# Mutating a nanobody against a Streptomyces integrase

The target is a Streptomyces integrase, or one domain of it: MDPNTFPRDLVEAQTAWYDAYWQLASASPANGTATYRRRLQELSRIIAGHPYWQTPAGTPAARMALKELARIQVRP

The starting nanobody, numbered sequentially rather than by an antibody scheme, is: QVQLQESGGGVVGPGGSLRLACAFSGRTSRIKEAAWFRQTPGEERDFVAAIKLKDGRLSYGDFVEGRFTITRDNAKNTVNLQMNFLKPEDTADYYCAAFSILTEGGAKLYWGQGTQVTVSS

Computed backbone of the complex, before any changes:
Amino acid sequence: MDPNTFPRDLVEAQTAWYDAYWQLASASPANGTATYRRRLQELSRIIAGHPYWQTPAGTPAARMALKELARIQVRP
Amino acid sequence: QVQLQESGGGVVGPGGSLRLACAFSGRTSRIKEAAWFRQTPGEERDFVAAIKLKDGRLSYGDFVEGRFTITRDNAKNTVNLQMNFLKPEDTADYYCAAFSILTEGGAKLYWGQGTQVTVSS
């Protein structure tokens, strides 16, 4: 695995996490939020448990970079 | 392949300003997003600012508090960080980063070598 390359499934999971987060942040308190909260929990487990973090490339800096890459792509 | 080179670091008094530049060379049309990070010794790199190159969308770390501005200069193939009202807490090595999206849907991350910013108290 190239240490400077994030796998597709990890990029997709982190991107989906921010999409769900933004949708939850936009929801009114009166609307149901359980689906978005379950989605965030599932995606958090997928991201945290991803094999990429067990490689030498899985540094704290790489984690920060992945988060920012995904975050900026999602916001409308 | 993409190469990143930071410049513009130096020593400045509190309240001062510096302008950092990150020059891209190589195949720059594949870059989708550019960013700045910073690191103090013994700590993890912190996010400073990012720009999505397609539409110019910006993002800043909370500690920036409106003091820094990220911009792109397409003619010079650079991304710049204007830093104003600098504080001793801003002392760090500043790193440029760039991201490209791969054909298979993954992402490639490029880092620069870093430029030191010192804000003397």

All structures and effects on binding described here come from computation, not experiment.

## A107Q

Binder A107, in CDR3, lies against target F6 and shares a backbone hydrogen bond with it. Once A107Q is introduced, the binder is predicted to bind more loosely, so the starting design remains the parent. The variant cannot be placed reliably; a long polar side chain may fit poorly here.

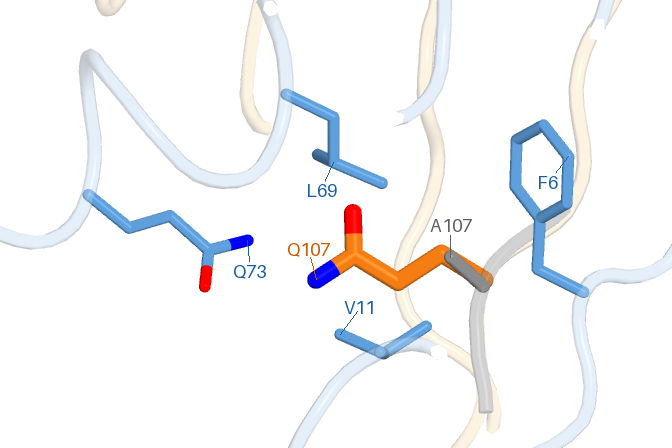
A107Q with target F6, V11, L69 and Q73, showing the old side chain in gray, the new in orange and target residues in blue. Throughout, dashed lines are the polar contacts of just the one model drawn; the description keeps to bonds found in a majority of the models.

## F99L

In CDR3, F99 rests on target A65 and L69. With F99L, the binder is expected to bind about as well as before, and the parent stays. Leucine keeps L69 and exchanges A65 for F6, apparently an even trade of hydrophobic contacts.

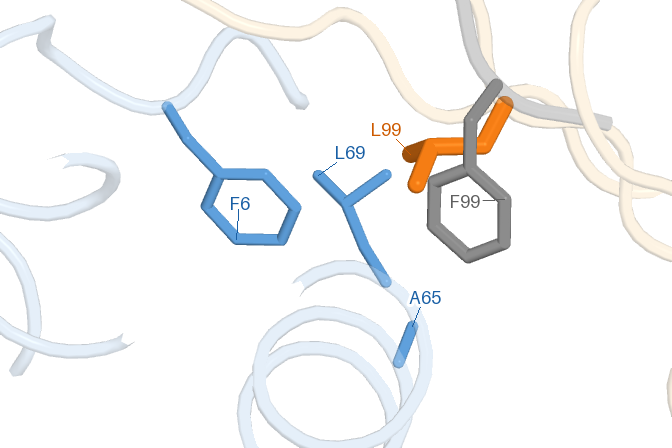
F99L with target F6, A65 and L69.

## R57H/I101R

R57 in CDR2 contacts target I72 and P76 and hydrogen-bonds to the I72 backbone, while I101 in CDR3 grazes target L69 and Q73. According to the model, R57H/I101R increases binding, and this variant becomes the parent.

H57 retains only the P76 contact, R101 settles against L69, and binder A107 stops packing against target F6. Arginine's long aliphatic stem may cover L69 better than isoleucine does, but neither mutation can be credited alone.

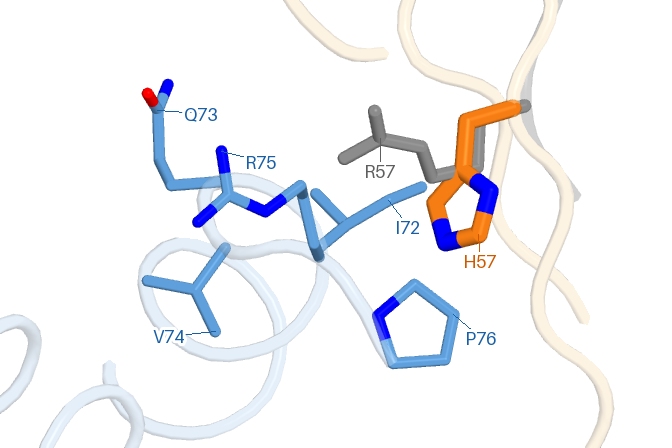
R57H with target residues I72 to P76.

## S59E

S59 in CDR2 hydrogen-bonds to target R71. The S59E variant is predicted to engage the target about as strongly as the parent and is not retained. Glutamate forms salt bridges with target R71 and R75 and lies against R71 and I72, while binder H57 also reaches I72. The cost of desolvating these charges may cancel their attraction.

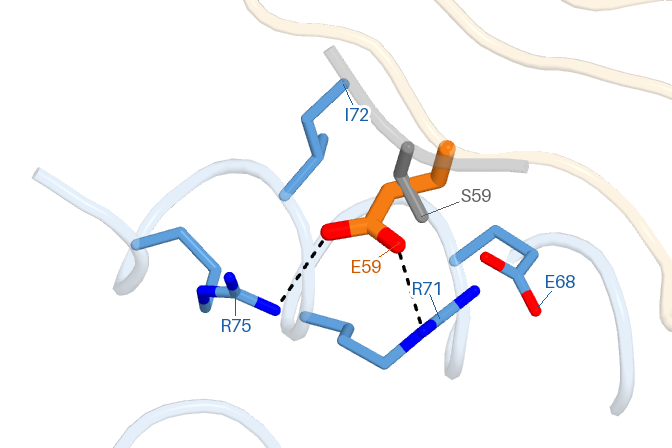
S59E with target E68, R71, I72 and R75.

## G105D

G105 in CDR3 has only marginal contact with target R8 and V11. When G105D is introduced, computed binding improves, and the mutation is carried forward.

The aspartate merely brushes target T5 and F6, but elsewhere binder F37, H57 and L102 gain contacts with target E68, I72 and R8, respectively. The benefit may therefore be indirect, arising from how the loop settles.

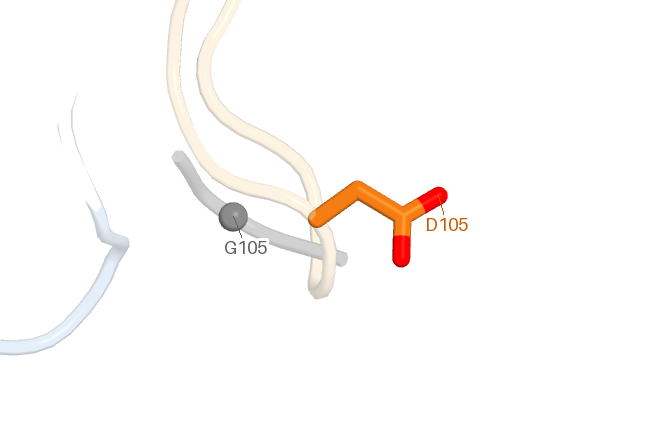
G105D, with the old binder laid onto the new pose and no target residue close enough to draw.

## G106L

G106 in CDR3 skims the target loop from T5 to R8. Once G106L is made, predicted binding is far weaker, and the parent stands.

Leucine contacts target T5 and the binder shifts. Its framework residue F37 leaves target M64 and A65 for I72, and its R45 loses target A61, although binder E33 and E44 gain target Q73 and M64. There seems to be no room for a side chain in the original pose.

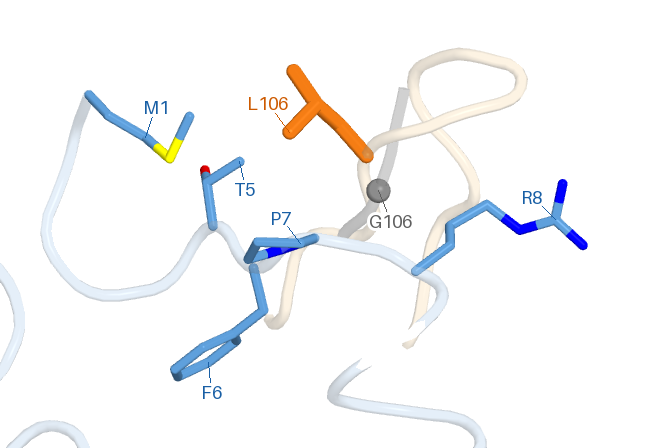
G106L with target M1 and T5 to R8.

## D105N/L109N

D105 lightly touches target T5 and F6, while L109, also in CDR3, contacts target F6 and A65 and shares a backbone hydrogen bond with N4. As for D105N/L109N, modelled binding ends up about the same, and neither mutation is kept.

N105 grazes T5, and N109 keeps the backbone bond and A65 but loses F6. Binder E33 gains a salt bridge with target R71 while nearing the like-charged E68, which binder F99 now touches. Binder F37 and H57 lose target A65 and I72, respectively. These gains and losses may offset each other.

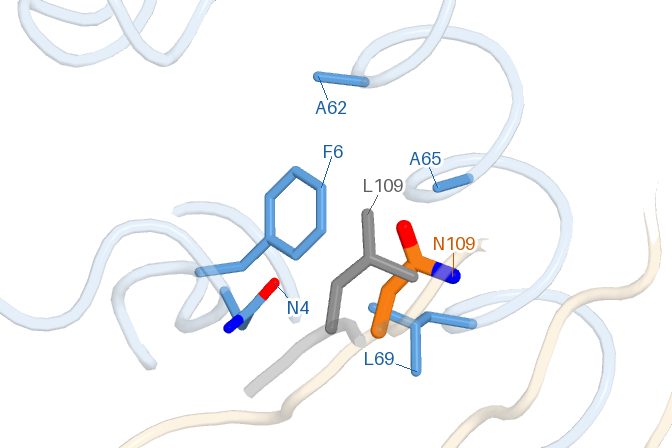
L109N with target N4, F6, A62, A65 and L69.

## D105Y

The parent's D105 sits at the fringe of target T5 and F6. In the model, D105Y decreases binding, so aspartate stays. Tyrosine makes the same faint contacts, which leaves the loss unexplained.

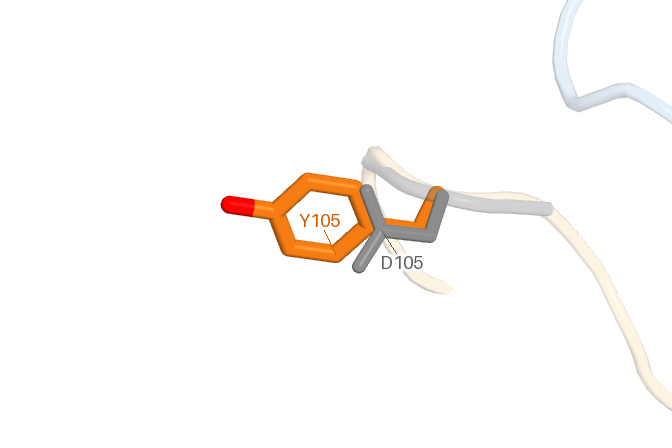
D105Y, with no target residue close enough to draw.

## G106Y

Tyrosine here replaces binder G106, which passes lightly over target T5 to R8. The variant is predicted to engage the target far less strongly than the parent and is discarded. No dependable pose emerges, but the ring plausibly crowds the target loop.

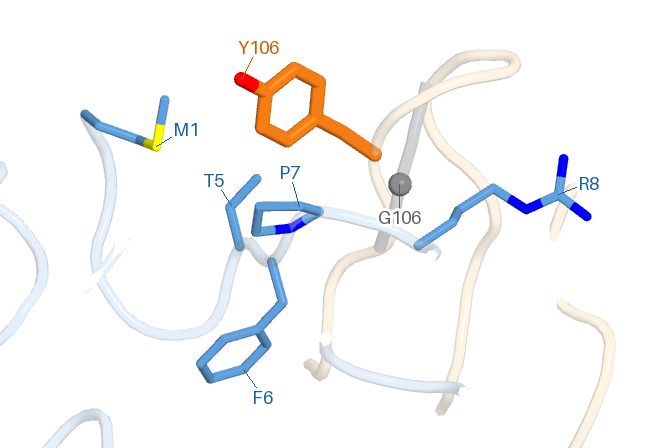
G106Y with target M1 and T5 to R8.

## A107N

In the current parent, A107 holds target F6 through a backbone hydrogen bond. If A107N is introduced, computed binding is severely impaired, and alanine stays. The new contacts are uncertain; as with glutamine, an amide may be ill suited to nonpolar surroundings.

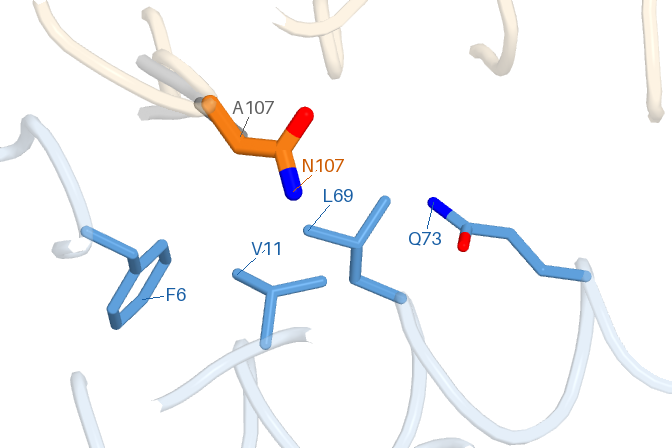
A107N with target F6, V11, L69 and Q73.

## T103W/A107L

In CDR3, T103 and A107 make backbone hydrogen bonds to target R8 and F6, respectively. With T103W/A107L in place, the binder is expected to bind far more loosely, and both mutations are dropped. The pose is too uncertain to interpret, and added bulk at either position could be responsible.

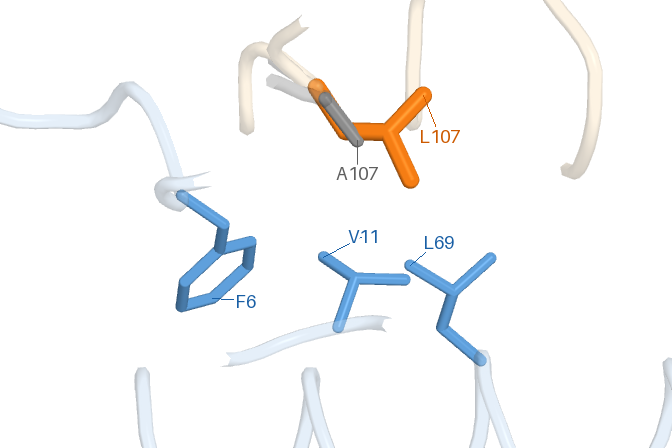
A107L with target F6, V11 and L69.

## K32N

K32 in CDR1 only just reaches target Q73. After K32N, the binder is predicted to bind about as well as before, and the parent is unchanged. Asparagine touches Q73 just as lightly, suggesting that this position contributes little.

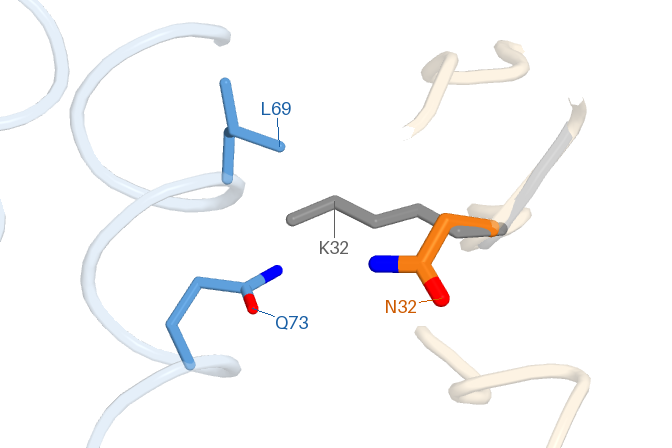
K32N with target L69 and Q73.

## G106S

This variant puts serine in place of binder G106, beside target T5 to R8. According to the model, G106S greatly decreases binding, so glycine remains. No trustworthy pose is obtained. Since even a small side chain is costly, the site may require glycine's close approach or a backbone conformation that other residues adopt poorly.

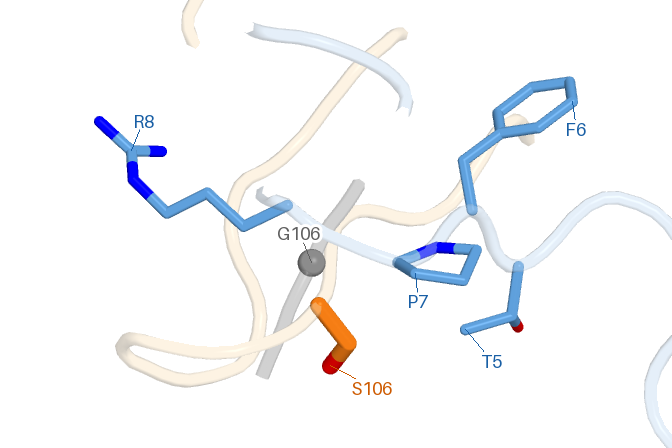
G106S with target T5, F6, P7 and R8.

## A107V

Valine replaces binder A107, the backbone partner of target F6. The variant is predicted to engage the target more strongly than the parent and takes its place.

V107 keeps the backbone bond and adds packing against target V11 and L69, while binder H57 gains a hydrogen bond to the target backbone at P76. A compact, β-branched hydrophobic residue probably fills space that alanine leaves empty, without the polarity of the amides or the reach of leucine.

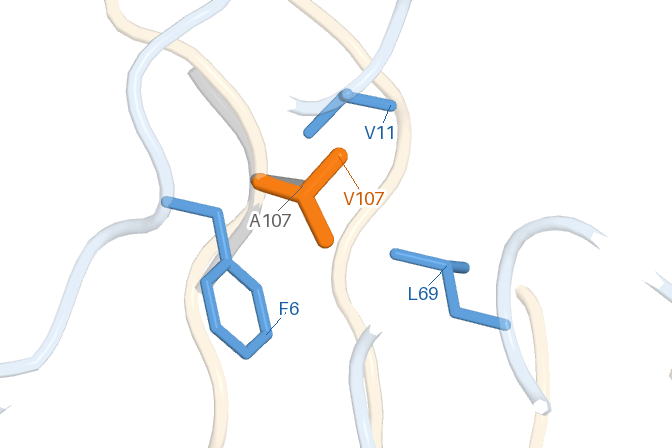
A107V with target F6, V11 and L69.

## K52R/G106L

K52 in CDR2 leans on target I72, and binder G106 brushes target T5 to R8. When K52R/G106L is introduced, computed binding falls sharply, and the parent is kept. The contacts cannot be assigned with confidence. G106L alone was damaging earlier and could account for this loss, leaving the effect of K52R unknown.

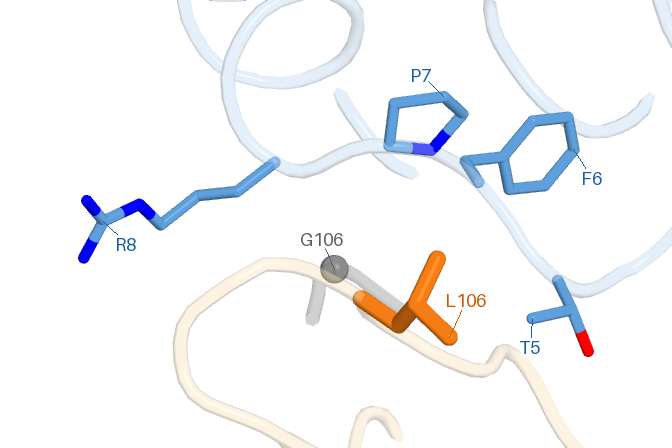
G106L in the K52R/G106L variant, with target T5 to R8.

## G106L on the A107V parent

Binder G106, still grazing target T5 to R8, is now mutated alone. With G106L, the binder is again predicted to bind far more loosely, and the variant is set aside.

Leucine meets T5 and the pose moves much as before. Binder F37 loses target M64 and A65, and R45 loses target A61; binder A35 and F37 gain target I72, and E44 gains target M64. Valine next door apparently does not relieve the need for glycine.

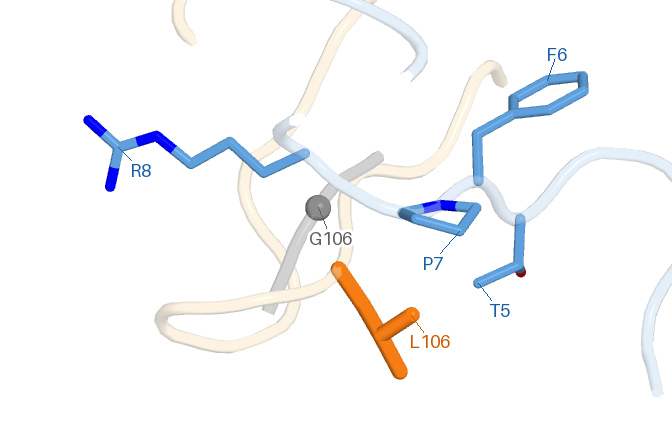
G106L on the A107V parent, with target T5 to R8.

## L109M

Binder L109 pairs with the backbone of target N4 and nestles against F6 and A65. As for L109M, modelled binding ends up far worse, and leucine stays.

Methionine keeps the backbone bond and F6 but packs against N4 instead of A65. Binder W111 loses target A61, and binder H57 gives up target I72 and its hydrogen bond to P76 while gaining R75. Both leucine and asparagine touch A65, so losing that contact may unsettle the wider interface.

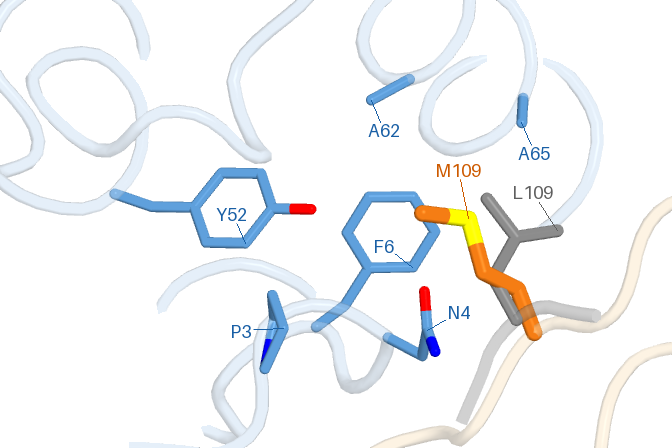
L109M with target P3, N4, F6, Y52, A62 and A65.

## The R57H/I101R/G105D/A107V design

The best design overall is: QVQLQESGGGVVGPGGSLRLACAFSGRTSRIKEAAWFRQTPGEERDFVAAIKLKDGHLSYGDFVEGRFTITRDNAKNTVNLQMNFLKPEDTADYYCAAFSRLTEDGVKLYWGQGTQVTVSS

It is predicted to bind far better than the starting nanobody, with moderate confidence in the modelled interface.

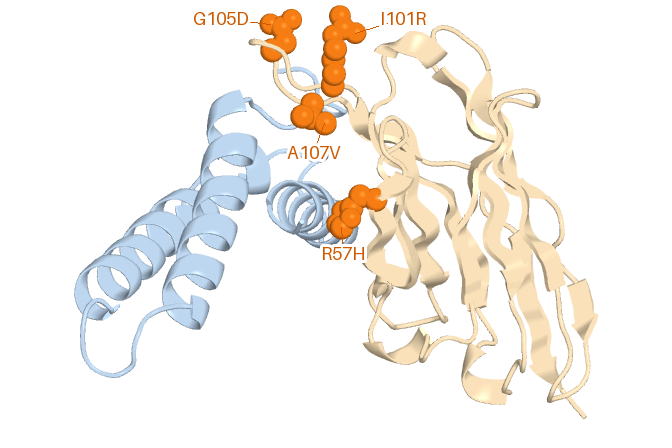
The final complex, with the target pale blue, the binder pale orange and the side chains changed by R57H/I101R/G105D/A107V as orange spheres.

## What the predictions favor

The predictions favor a CDR3 that follows the target's N-terminal segment closely. Binder T103, V107 and L109 make backbone hydrogen bonds to target R8, F6 and N4, and binder K108 forms a salt bridge with target D2. Framework residues F37, E44, R45, F47 and W111, with F99 of CDR3, cover the target's helical surface from P60 to L69. In CDR2, K52, H57 and S59 extend the interface over target R71 to P76.

The preferred binder side chains are a compact hydrophobic valine at 107, aspartate at 105, and histidine at 57 together with arginine at 101. Position 99 accepts phenylalanine or leucine. Leucine suits 109, where asparagine is tolerated alongside D105N, and added salt bridges at 59 bring no predicted gain.

The predictions argue against amides at 107, the bulky T103W/A107L pair, tyrosine at 105 and methionine at 109. Above all, they favor keeping glycine at 106, where contact with the target is faint but every replacement tried is very costly.